The surface that the binder covered on its target, a bacterial DUF2442 domain-containing protein, ran from a strand and its neighbouring loops across a set of helices. It combined nonpolar side chains, including prolines, cysteines and a tryptophan, with several charged ones.

The target sequence was: MQRSNTPPPDVKAVRITEKRLTFDLEDGRTISVPLACYPTLMLATPRERAHFEICHSSVHWPKLDCDISSDGLLRGAPEARKYAEKAWRNRCHPAPRLIPEMAGKA

The starting design, an 82-residue minibinder, was: PPLFGFAALFPGGPEGARALVRLAELAVRSAEDYFQLPSPLGREEQRDFLRERLLELLDAIPAASSSEAAREVVERIRRLLQ

Computed backbone of the complex, before any changes:
Amino acid sequence: MQRSNTPPPDVKAVRITEKRLTFDLEDGRTISVPLACYPTLMLATPRERAHFEICHSSVHWPKLDCDISSDGLLRGAPEARKYAEKAWRNRCHPAPRLIPEMAGKA
Amino acid sequence: PPLFGFAALFPGGPEGARALVRLAELAVRSAEDYFQLPSPLGREEQRDFLRERLLELLDAIPAASSSEAAREVVERIRRLLQ
Repeated sequence: MQRSNTPPPDVKAVRITEKRLTFDLEDGRTISVPLACYPTLMLATPRERAHFEICHSSVHWPKLDCDISSDGLLRGAPEARKYAEKAWRNRCHPAPRLIPEMAGKA
Repeated sequence: PPLFGFAALFPGGPEGARALVRLAELAVRSAEDYFQLPSPLGREEQRDFLRERLLELLDAIPAASSSEAAREVVERIRRLLQ
């Protein structure tokens, strides 16, 4: 069994509920993590969450400027704290001009 | 322990307090099953992240609001963290 030298598995599908972010992987695994670990997604509208692009082992949300990799989910990495904090700021009490500039990233 | 600054991220007054309580309710719902399930092997960062956020909410909410909703979410947070 390889460790750090194994390429991250490709993402087959993404599912998001109010509670969970779930990746189905091409190698047959399914990974589900609390949505609260990714405040950029948790605070987004359902429409913004649904608009994503799968590119190999990564998923990109263009409206949110958020990228999440299968490798990150597999090792249990939450969203980086600075992006999580910006998401809280932008969604809880944003000035209208700040949201386009300050959207958080994963 | 550093102040994460939830109160500083929200405007003061009743609007900020209501927004903070709503976001805490979302965070609790998302985290609730995670803390009730078996140890998350290899997920220490996620647990630590969630715990830190909930602790910061536990400090911020009573300072911002004494509403019934605020008390209820604080109690749910306390139960998750025990």

All structures and outcomes described here came from computation, not from experiment. Each mutant was made from the best design so far, called the baseline, and compared with it.

The first mutant combined Q46R and F49I in the binder's second helix, and there was reason to expect much weaker binding. Q46 had rested against target V33, C37 and G76, and F49 against target C37, P39, P78 and A84. The mutant could not be placed reliably on the target. A new charge and the loss of an aromatic ring might each have suited this largely nonpolar patch poorly, but their effects were not separated.

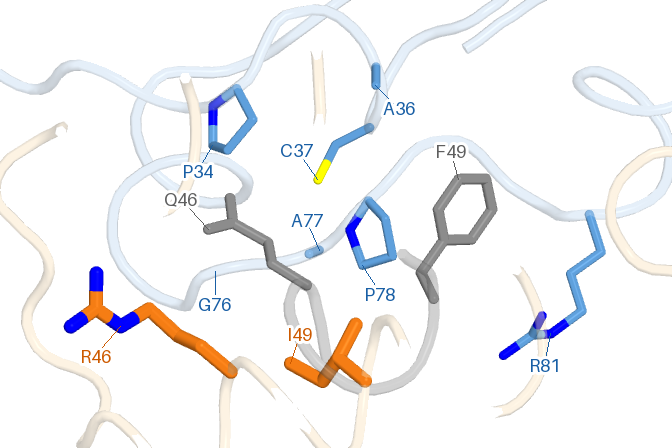
Q46R and F49I laid onto the baseline pose near target C37, G76 and P78, with old side chains gray, new ones orange and target residues blue. Throughout, dashed lines are the polar contacts of just the one model drawn; the text goes by what most predictions agree on, which may be fewer bonds.

L23F, in the first helix, gave a worse predicted binder. The leucine had touched target L43, W88 and C92. No dependable model of the new complex emerged, so contacts could not explain why the larger ring fared poorly in this background.

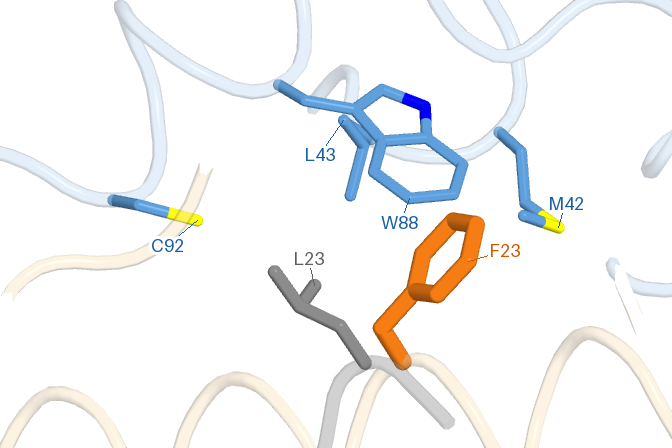
L23F beside target M42, L43, W88 and C92.

The binder with D33W and Q46W was expected to bind less avidly than the baseline. Binder D33 had formed a salt bridge with target K19, which tryptophan could not preserve, and Q46 had lain against target V33, C37 and G76. The mutant's position was uncertain; either the lost charge or the added bulk may have been responsible.

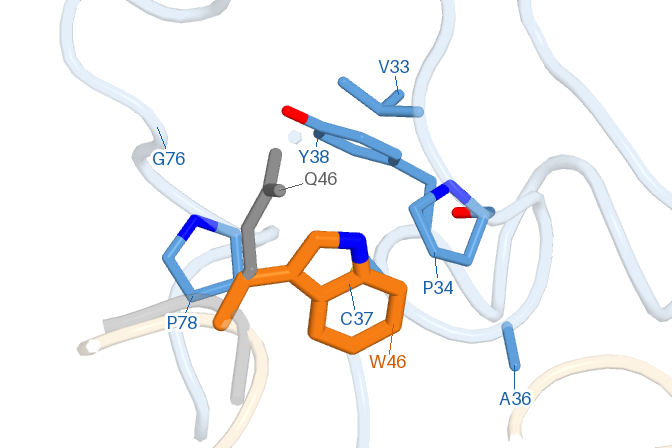
Q46W laid onto the baseline pose near target V33, C37 and G76.

There was reason to expect that L9A made binding neither stronger nor weaker. This loop leucine had leaned on target R89, whereas alanine only grazed target W88, R89, C92 and H93. A large nonpolar side chain seemed dispensable here, and the starting design remained the baseline.

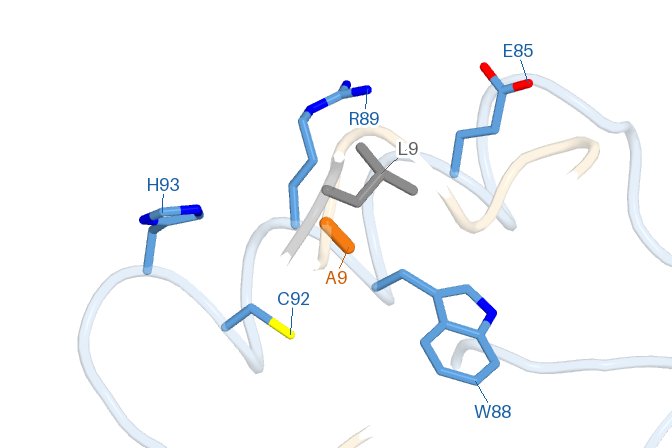
L9A near target W88, R89, C92 and H93.

G42T with F49V yielded a worse binder by prediction. Binder G42, in a loop, had scarcely reached target R75, while F49 had covered the patch around target P39 and P78. No clear binding arrangement was found for the mutant. Both mutants that exchanged F49 for a smaller, branched residue had now lost ground, suggesting that the ring mattered, although neither tested it alone.

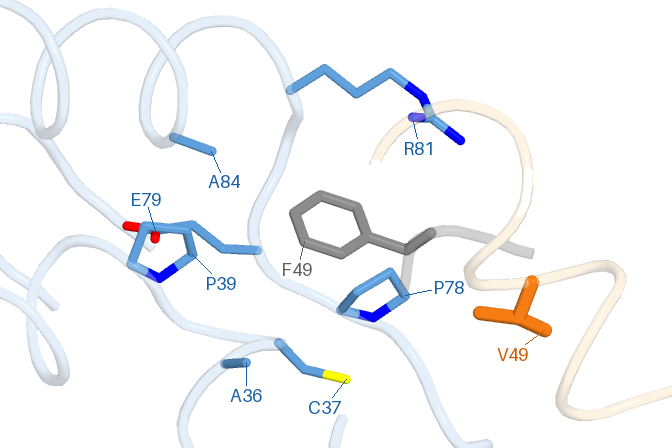
F49V laid onto the baseline pose among target C37, P39, P78 and A84.

The binder with L37N was predicted to bind far more avidly than the baseline. In the loop after the first helix, leucine had made only glancing contact with R20 on a target strand. With asparagine there, a backbone hydrogen bond to R20 appeared. Asparagine readily adopts turn conformations and may have helped the loop align with that strand. This mutant became the baseline.

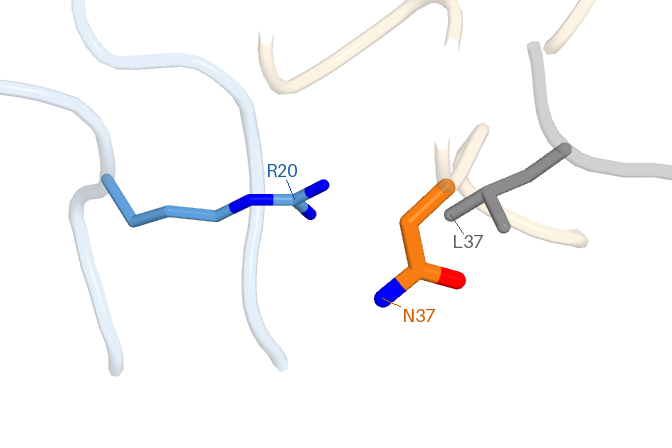
L37N beside target R20.

For L9D, there was reason to expect about the same binding strength. In the new baseline, binder L9 had no persistent contact with the target, and aspartate made none either. The replacement was not kept.

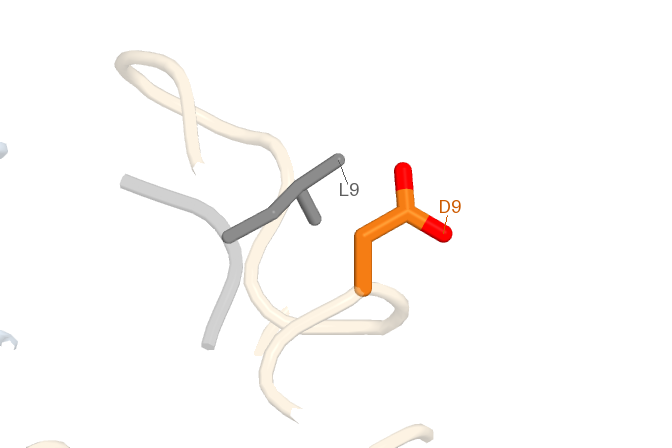
L9D, with the old binder laid onto the new pose and no target residue near enough to draw.

G5K with L41Q brought no appreciable change in predicted binding. Binder G5 had lacked a stable partner, whereas lysine lay against target E85 and formed a salt bridge with it. Glutamine at binder position 41 retained the contact with target L74 and added I31. These extra loop contacts may have been offset by the cost of ordering and desolvating polar side chains. The baseline stood.

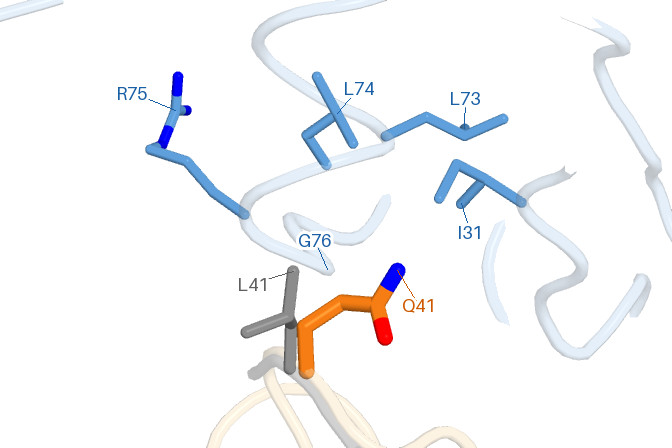
L41Q near target I31 and L74.

The binder with L50Y and E52Y was expected to bind far less avidly than the baseline. On the second helix, L50 had fitted against target P34, A36 and C37, and E52 had paired with the charge of target R81. The mutant had no trustworthy placement. Crowding at position 50, loss of the salt bridge, or both could have accounted for the result.

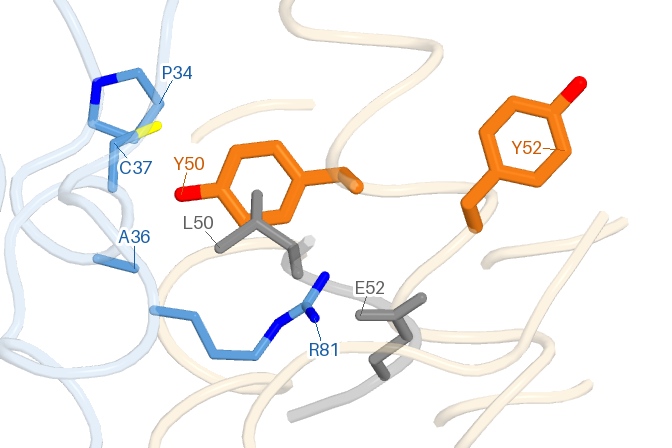
L50Y and E52Y with target P34, A36, C37 and R81.

There was reason to expect that D33A made binding much weaker. In this baseline, the first-helix aspartate lay against target K19 and formed its salt bridge with target R20. Alanine removed the carboxylate, and the complex could no longer be modelled with confidence. Because this replacement stood alone, it pointed to the value of an acidic group beside these basic residues.

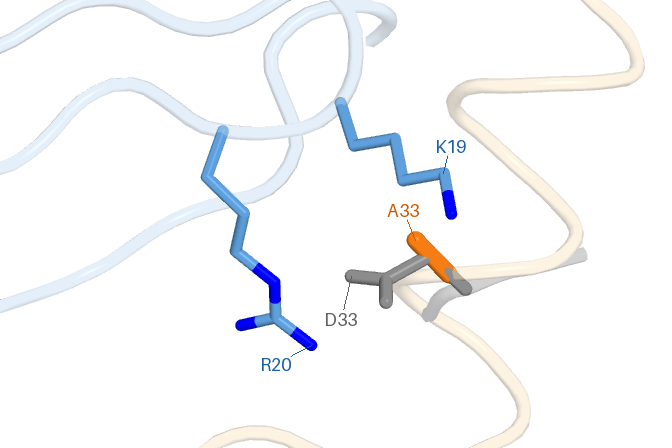
D33A laid onto the baseline pose beside target K19 and R20.

L9D with R53M produced a better predicted binder. Where binder L9 had lacked a lasting contact, aspartate now met target R89 in a salt bridge and made a backbone hydrogen bond to target H93. On the second helix, R53 had held a positive charge close to target R81, whereas the neutral methionine lightly brushed target A36 and P39. Either new attraction or relief of repulsion could have helped, though L9D alone had made little difference. Both replacements entered the baseline.

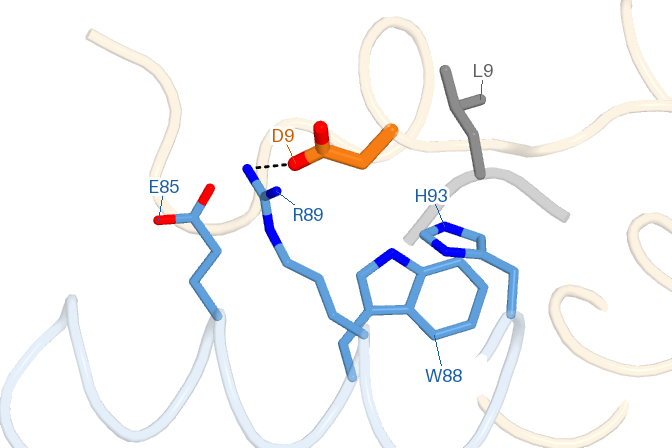
L9D near target E85, W88, R89 and H93.

The binder with the reversion D9L was expected to bind about as avidly as the baseline. Leucine still touched target R89 but gave up the salt bridge and the hydrogen bond to target H93, while binder L23 gained a contact with target C92. The preceding improvement therefore seemed to belong mainly to R53M, probably through removal of the like charge. The baseline retained D9.

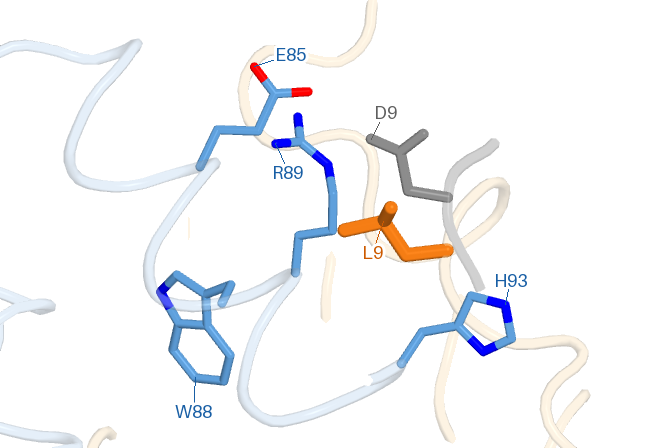
D9L near target E85, W88, R89 and H93.

There was reason to expect that D9T with L23F made binding stronger. Threonine stayed against target R89 and exchanged the aspartate's polar interactions for a hydrogen bond to target W88. Phenylalanine kept the leucine's contacts with target L43 and W88 and also reached M42. Elsewhere, binder F4 gained contact with target E85, and binder A19 with target W88. Since L23F alone had been unfavorable in the starting design, its effect apparently depended on the surrounding sequence, and neither replacement could be credited separately. Both were carried forward.

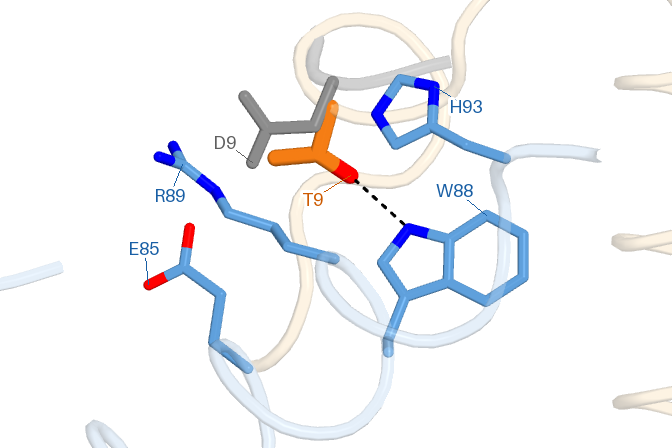
D9T near target E85, W88, R89 and H93.

L3P with L50F made a worse binder in the prediction. Each site kept its partners: target R81 for position 3, and target P34, A36 and C37 for position 50. However, binder P1 lost its backbone hydrogen bond to target R81, and binder F4 shifted from target P39 and E85 to R81. Binder F23 and F49 gained contacts with target P39 and R81, respectively. The rigid proline or the larger ring may thus have disturbed the seating of the binder's N-terminal loop.

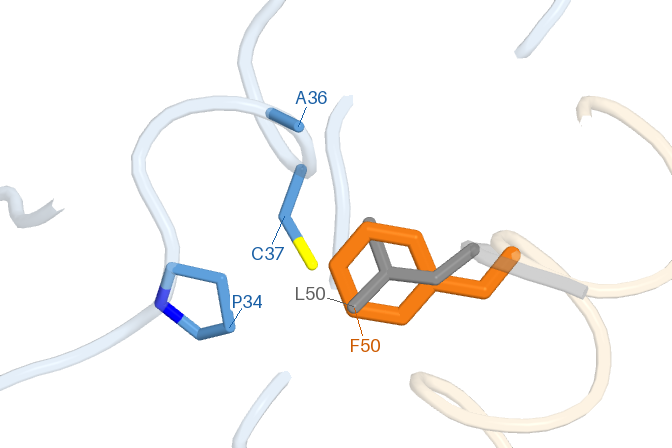
L50F against target P34, A36 and C37.

The binder with P11I was predicted to bind about as avidly as the baseline. The loop proline had rested on target C92 and H93; isoleucine instead lay against target W88, as binder T9 now also did. The exchange appeared roughly even, and proline was retained.

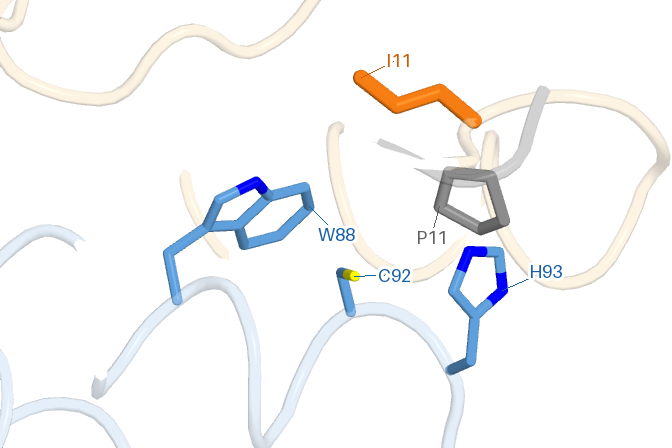
P11I near target W88, C92 and H93.

There was reason to expect that L20N made binding weaker. The first-helix leucine had pressed against target W88, which asparagine hardly reached. Binder F4 also lost its contacts with target P39 and W88, and binder P1 its hydrogen bond to target R81, although binder F23 gained target C92. A nonpolar side chain here probably both covered the tryptophan and supported the N-terminal loop.

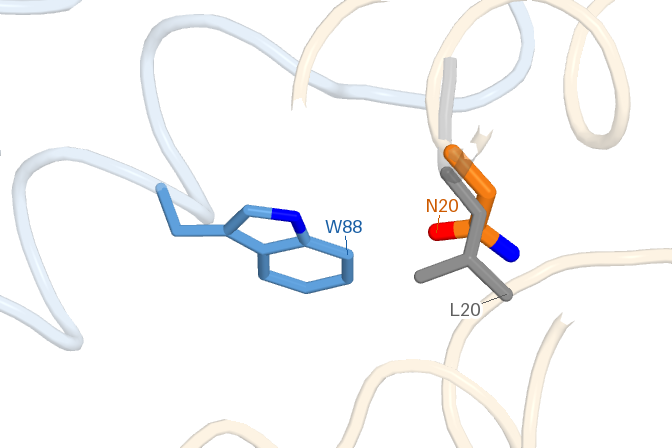
L20N beside target W88.

The best design overall was the mutant made with D9T and L23F. It differed from the start by L9T, L23F, L37N and R53M, was predicted to bind far better, and had a confidently modelled interface.

Its sequence was: PPLFGFAATFPGGPEGARALVRFAELAVRSAEDYFQNPSPLGREEQRDFLREMLLELLDAIPAASSSEAAREVVERIRRLLQ

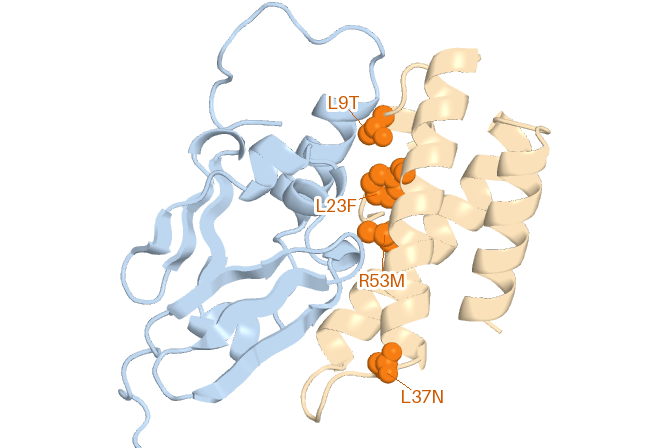
The whole final complex, with the target pale blue, the binder pale orange and side chains that differ from the start shown as orange spheres.

The predictions favored a binder with a nonpolar centre and well-matched polar edges. Binder F4, F6, A19, L20 and F23 gathered around target W88, with leucine preferred to asparagine at position 20 and phenylalanine at 23 accepted only in the later background containing T9. On the second helix, Q46, aromatic F49 and aliphatic L50 covered the patch around target C37, although each was varied only alongside another replacement. At the edges, the predictions favored acidic D33 and asparagine at 37 beside target R20, and acidic E52 with a neutral residue at 53 near target R81. Binder loop positions 5, 9, 11 and 41 tolerated the replacements tried. The changes to avoid, by these predictions, were removing the charge of D33, making position 20 polar and placing a positive charge near target R81, and, less certainly, shrinking F49 or enlarging the side chains at 46 and 50.